Engineer: The target is an HPt domain-containing protein: MSNLEHVRVLSQDEPVRLDPDRLQELYKQLGEAGAEDVVCRAMEELAVRLSHTERLFRQHKLVEMRKAARSLTGIADQIGMNDLSRVAGDVTRCIDARDAVALAATLSRLLRIGERSLTAIWDMQDVPV

The starting design is a 63-residue minibinder: MKLHSDRLLGRLFARTVEIYEERNATPDQLRAIADQAADEFGVDSDFLARVLVRLVEKMVRKR

Where do they meet?

Analyst: Every structure and binding change here is a computational prediction, with nothing measured. The binder's third helix lies across the target's helices, setting F47 among target L50, S51, L111, G114, E115 and L118. Binder L9, F13 and L55 gather around target W122. Binder R50 and R54 form salt bridges with target E115, as do binder K58 and K62 with target D123.

Engineer: With that as the baseline, what do L9Y and K62V do?

Analyst: The variant is predicted to bind far worse and has no reliable placement. Tyrosine may crowd the first helix against target E44 and W122, while valine cannot keep the salt bridge to target D123. Either could be responsible.

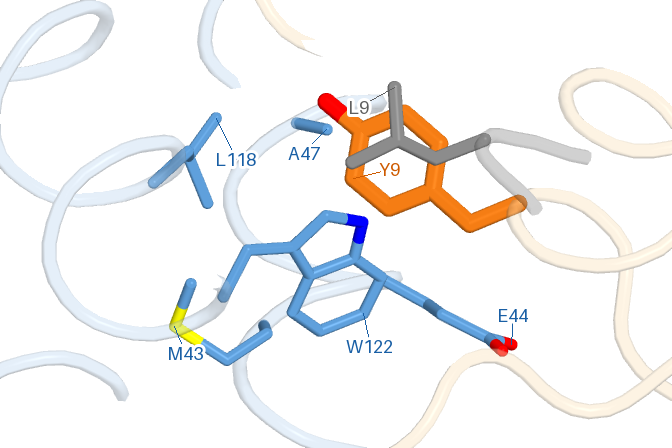
L9Y is shown near target E44, A47 and W122, with the old side chain gray, the new one orange and the target's residues blue. These views use one predicted model apiece and draw its polar contacts as dashes; the text counts only contacts that most of the models share.

Engineer: How about D46Y with F47Y?

Analyst: That pair underperforms in silico. Binder Y46 removes a like-charge pairing with target E54. Y47 hydrogen-bonds to the backbone of target L111 and E115 but loses G114 and L118, so polar bonds may be a poor exchange for close packing here.

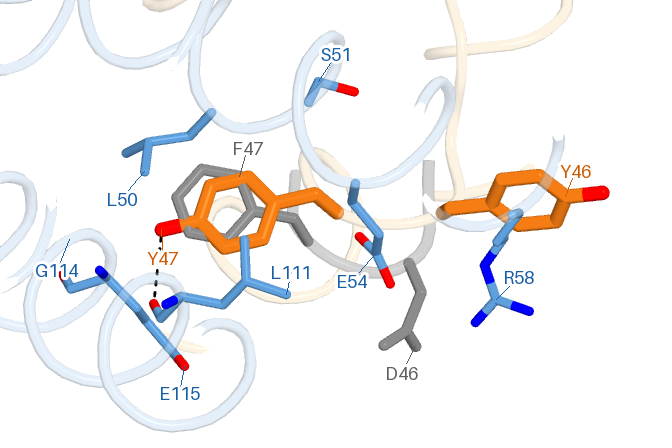
F47Y and D46Y appear with target L50, E54, L111 and E115.

Engineer: And F47E with K58R?

Analyst: They are predicted to diminish binding sharply, leaving the binder's position uncertain. Arginine keeps the positive charge that faced target D123, so the likelier cause is glutamate, whose charge would be costly to bury among the target's leucines.

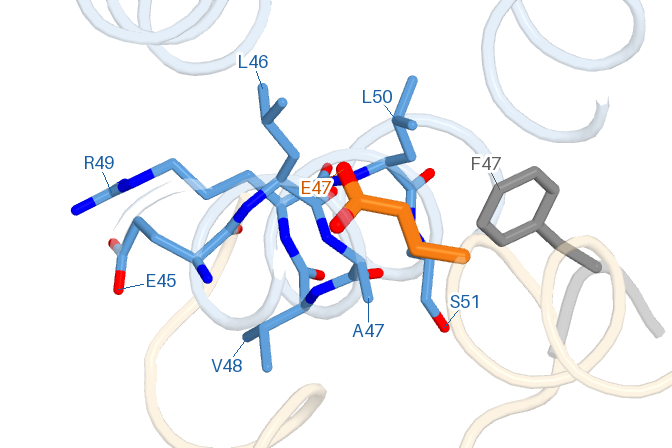
F47E is overlaid on the baseline pose near target A47, L50 and S51.

Engineer: What happens with R7Y and E21D?

Analyst: This design is predicted to bind better and becomes the baseline. In the binder's opening loop, Y7 keeps arginine's contacts with target C40 and E44 and adds R41, which plausibly prefers a neutral ring to another positive charge. Binder position 21 makes no lasting contact, though its share is not isolated.

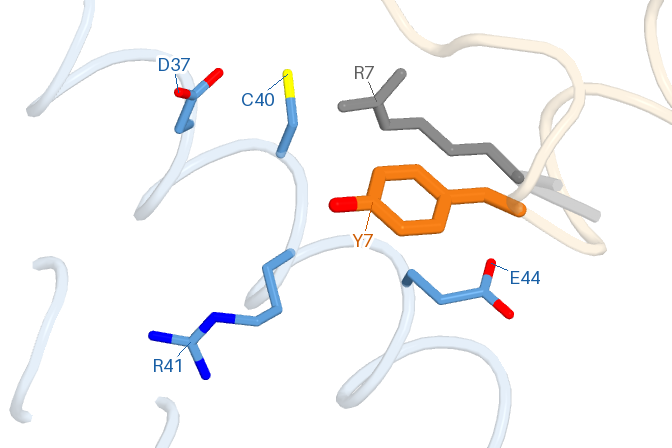
R7Y is shown beside target C40, R41 and E44.

Engineer: What about F47W and L48S?

Analyst: The pair underperforms badly in silico, with no dependable complex. Tryptophan may be too large for the phenylalanine's pocket, and serine offers little to replace leucine's packing against target A47 and S51.

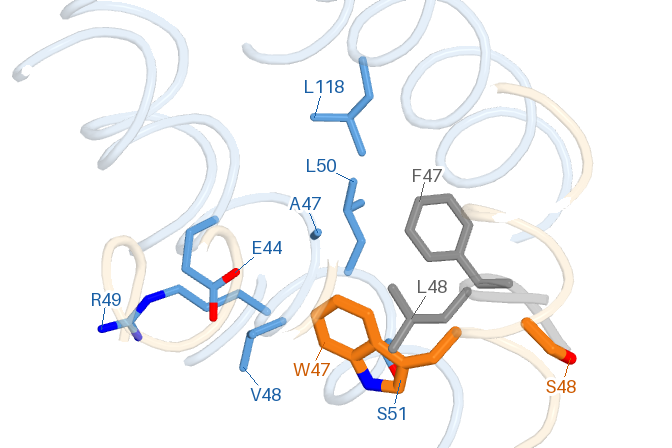
F47W and L48S are overlaid on the baseline pose by target A47, S51 and L118.

Engineer: How do F13M and L55N fare?

Analyst: They are predicted to diminish binding greatly. Both new residues still reach target W122, but N55 loses target T119. A flexible chain and a polar amide probably cover the tryptophan less well than phenylalanine and leucine.

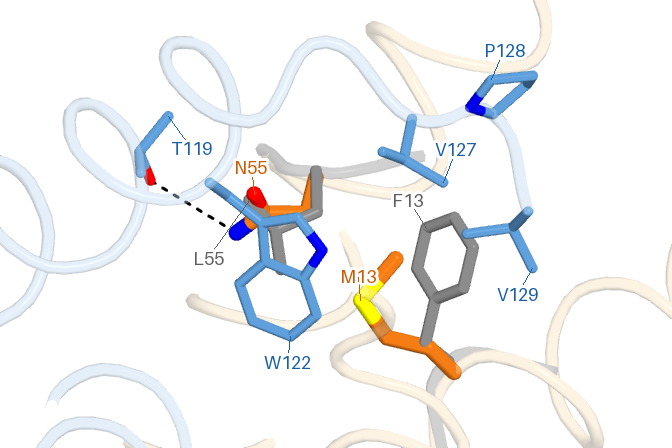
L55N and F13M appear with target T119, W122 and V127.

Engineer: And the trial of R50Y with R63E?

Analyst: It is predicted to bind far worse, and no clear arrangement emerges. Tyrosine gives up the salt bridge to target E115. That seems the larger loss, since the binder's terminal R63 only grazes target V129.

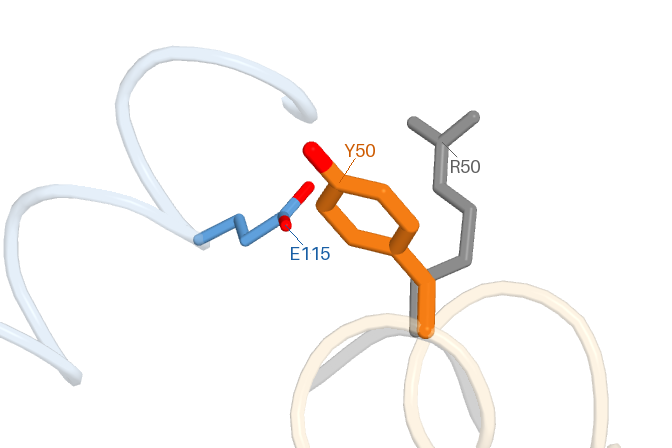
R50Y is overlaid on the baseline pose beside target E115.

Engineer: What do F13L and F47L give?

Analyst: This variant heavily underperforms in silico and cannot be placed reliably. Leucine is hydrophobic too, which suggests that ring size or shape matters beside target W122, in the pocket by target L111, or both.

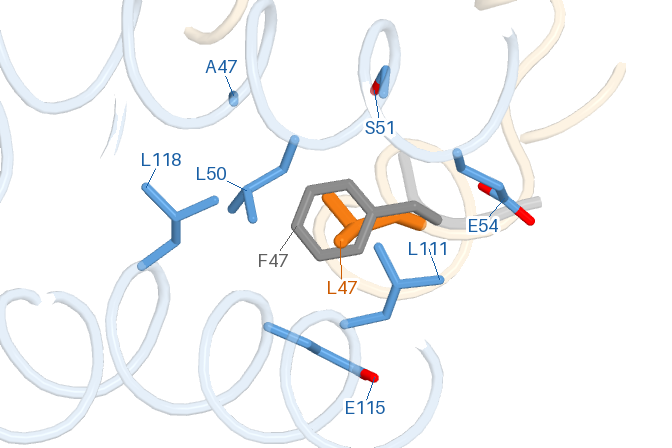
F47L is shown among target L50, L111 and L118.

Engineer: How about D46K and L55W?

Analyst: The design is predicted to bind much worse, with its position unresolved. Lysine should suit nearby target E54 better than aspartate does, so suspicion falls on the bulky tryptophan crowding target T119 and W122.

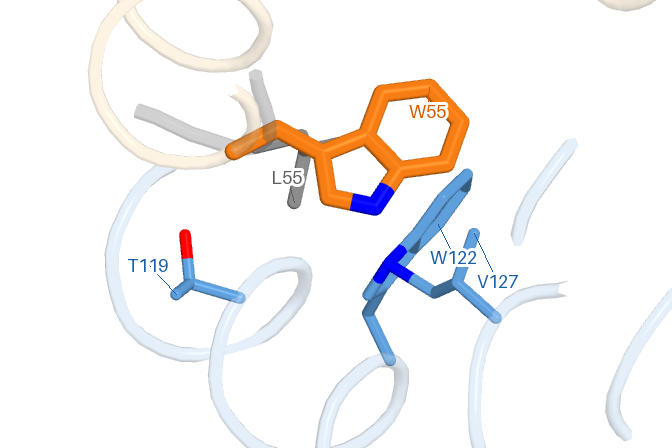
L55W is overlaid on the baseline pose near target T119, W122 and V127.

Engineer: What about L3F and K58V?

Analyst: They are predicted to boost binding greatly, and both enter the baseline. In the loop, F3 keeps leucine's contact with target W122 and adds C40. V58 gives up target T119 and the D123 salt bridge, resting against W122 and D123 instead. Fuller nonpolar cover of that tryptophan may explain the gain.

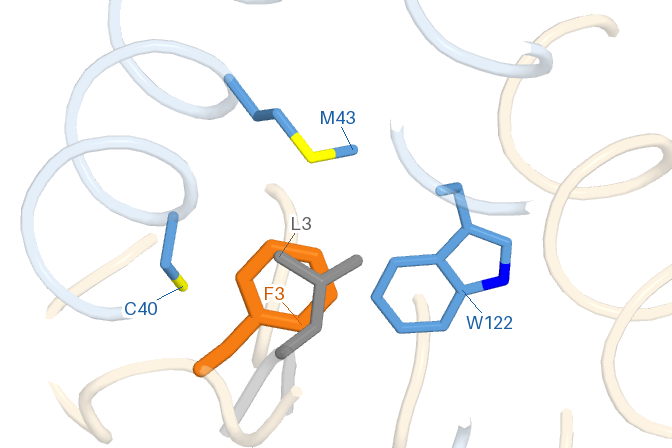
L3F appears with target C40, M43 and W122.

Engineer: And G10K with R50P?

Analyst: In silico they underperform severely, giving no trustworthy complex. Proline removes the salt bridge to target E115 and probably distorts the third helix. Lysine may also lack room where glycine just brushes target E44.

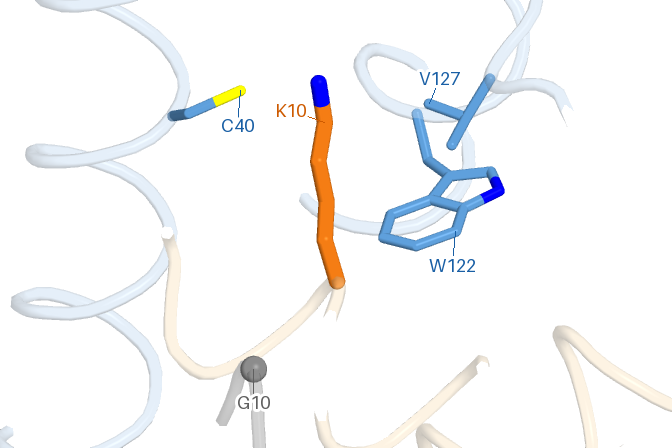
G10K is shown with target C40, W122 and V127.

Engineer: What do D44Q and L55N do?

Analyst: This variant is predicted to bind far worse. Binder loop position 44 loses only faint contacts with target R55 and R58. N55 still touches target W122 but loses the backbone hydrogen bond to it, and binder M1 and F3 lose contacts too. The polar amide may unsettle this hydrophobic cluster.

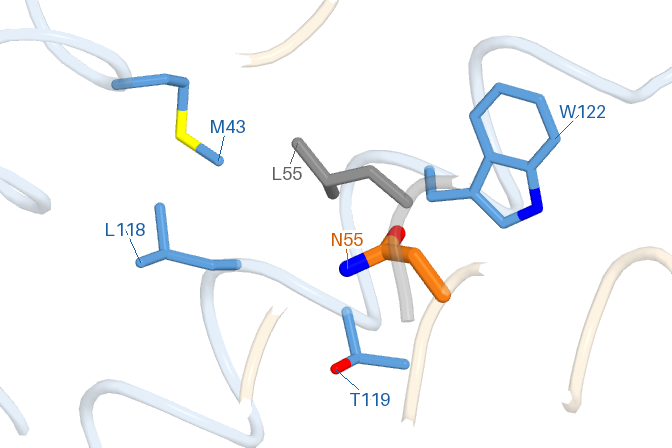
L55N appears among target M43, L118, T119 and W122.

Engineer: How do Y7S and F13Y compare?

Analyst: The design outperforms the baseline in silico and replaces it. S7 leaves target C40 and R41 but hydrogen-bonds to E44. Binder H4 now touches target R41 and hydrogen-bonds to D37 and E44, perhaps using space the tyrosine vacates. Y13 keeps a ring against target W122. Neither substitution can take sole credit.

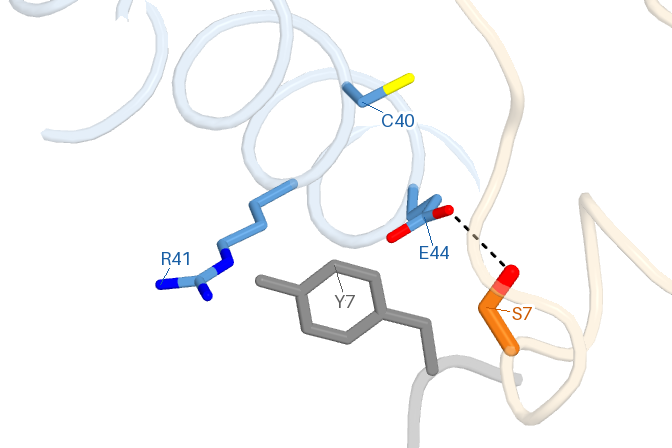
Y7S is shown beside target C40, R41 and E44.

Engineer: What about Y13T and K62L?

Analyst: Together they are predicted to diminish binding sharply. T13 no longer holds target W122. L62 touches target D126 but forfeits lysine's salt bridge to D123 and its hydrogen bonds to the backbone of target D123 and Q125.

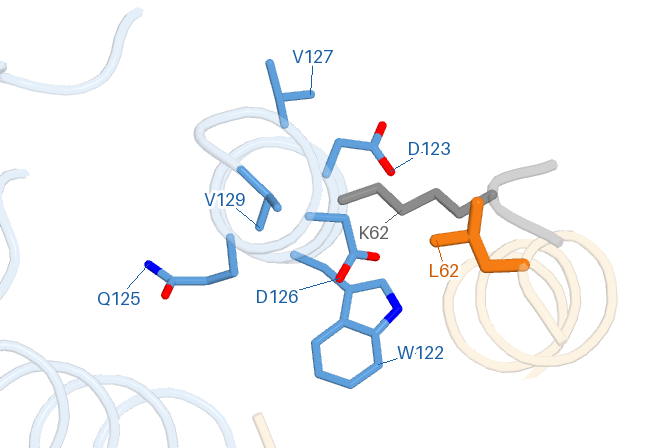
K62L appears with target D123, Q125 and D126.

Engineer: And S45D with R63T?

Analyst: The variant is predicted to bind about as well, so the baseline stays. Binder D45 keeps the hydrogen bond to target S51, and its new salt bridge with target R55 may be offset by repulsion from target E54. T63 still touches target V129 but loses the hydrogen bond to its backbone.

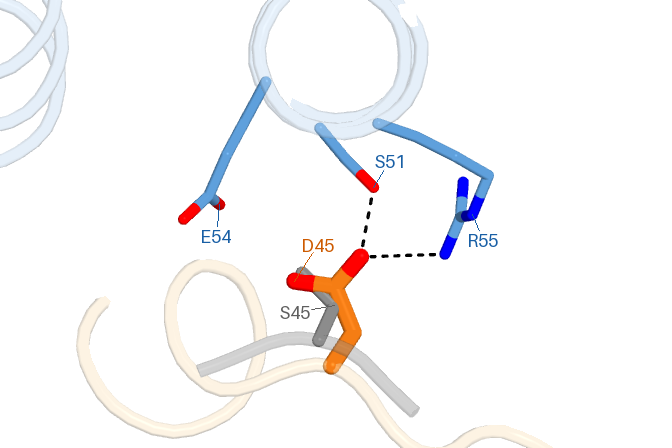
S45D is shown with target S51, E54 and R55.

Engineer: What happens with F47T and V58Y?

Analyst: They underperform by a wide margin in silico, with no settled placement. Threonine is probably too small and polar for the target's leucine-lined pocket, and tyrosine may crowd target W122 and D123.

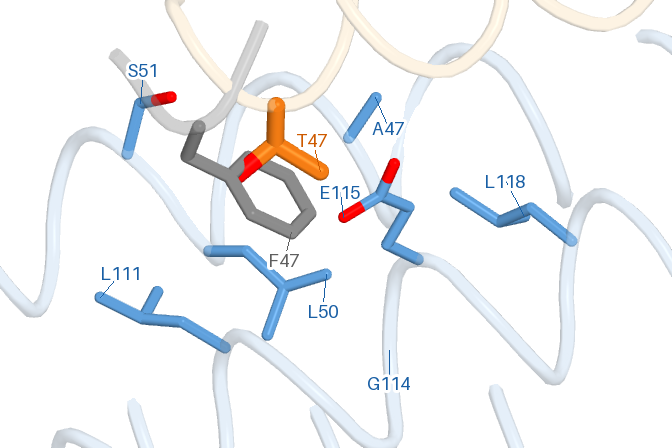
F47T appears among target L50, L111, G114 and L118.

Engineer: How about F3L and E57K?

Analyst: Predicted binding is essentially unchanged, and neither is kept. L3 loses target C40 and M43 but retains E44 and W122, which may be enough. Binder position 57 has no stable contact with either charge.

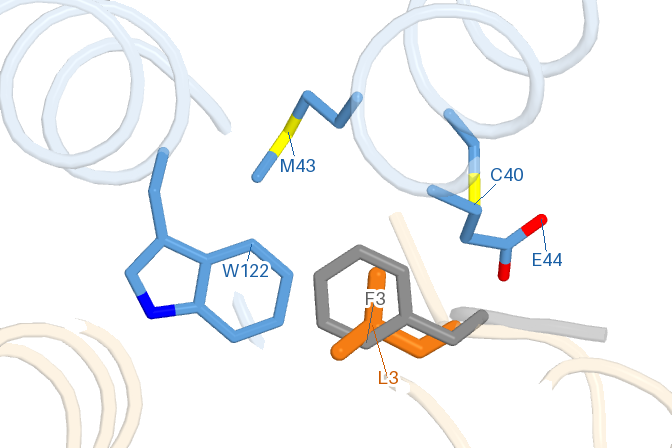
F3L is shown near target C40, M43, E44 and W122.

Engineer: And S7G with V58A?

Analyst: That design is predicted to bind far worse. Glycine loses the hydrogen bond to target E44, as does binder H4, and alanine scarcely reaches target W122 and D123. Both replacements appear too small.

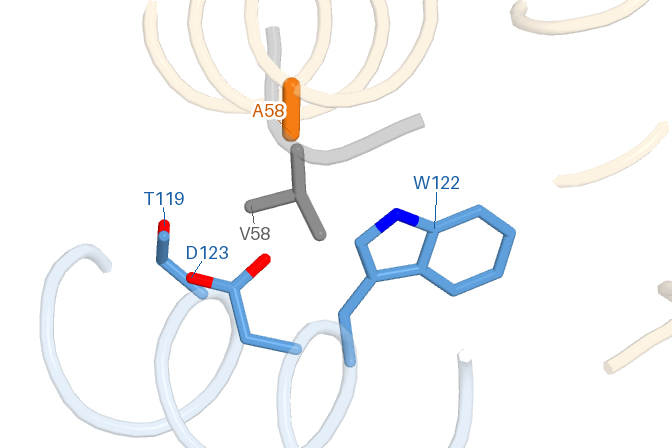
V58A appears beside target T119, W122 and D123.

Engineer: What do F3L and R54S do?

Analyst: They roughly match the baseline in silico and are not carried forward. L3 loses only target M43 this time. S54 stays against target T119 and swaps the salt bridge with target E115 for a hydrogen bond, suggesting that this charge is dispensable.

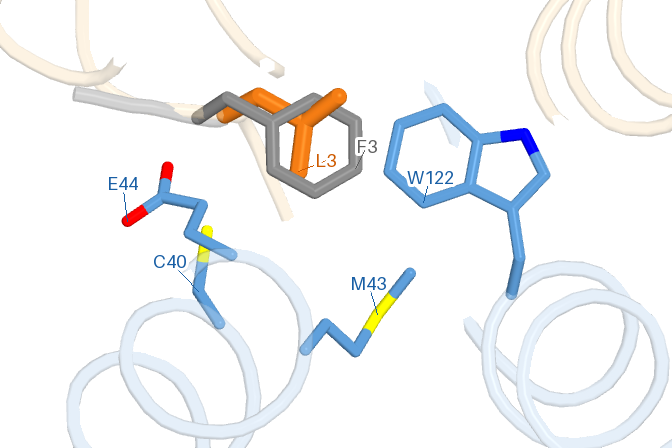
F3L is drawn with target C40, M43, E44 and W122.

Engineer: Which design comes out best overall?

Analyst: The one carrying L3F, R7S, F13Y, E21D and K58V, which is predicted to bind far better than the start: MKFHSDSLLGRLYARTVEIYDERNATPDQLRAIADQAADEFGVDSDFLARVLVRLVEVMVRKR

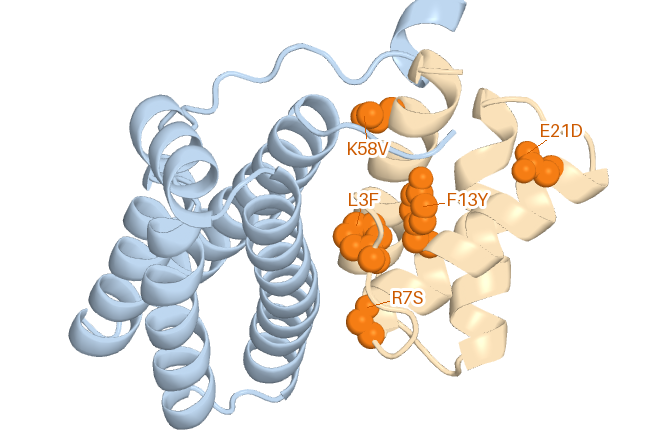
The whole complex shows the target in pale blue and the binder in pale orange, with side chains that differ from the start as orange spheres.

Engineer: So what does this target want from a binder?

Analyst: The substitutions come in pairs, so preferences at single positions are inferred. The predictions favor two hydrophobic anchors. One is binder F47, in the pocket by target L50 and L111, where every variant with a larger, smaller or more polar residue fares worse. The other surrounds target W122, with phenylalanine or leucine at binder position 3, an aromatic ring at 13, and leucine at 55 and valine at 58.

Around these, they favor binder H4 and S7 hydrogen-bonding to target E44, binder R50 pairing with target E115, and binder K62 with target D123. Binder positions 45, 54, 57 and 63 look more tolerant. They disfavor asparagine or tryptophan at 55, alanine or tyrosine at 58, losing the ring at 13, and removing the positive charge at 50 or 62.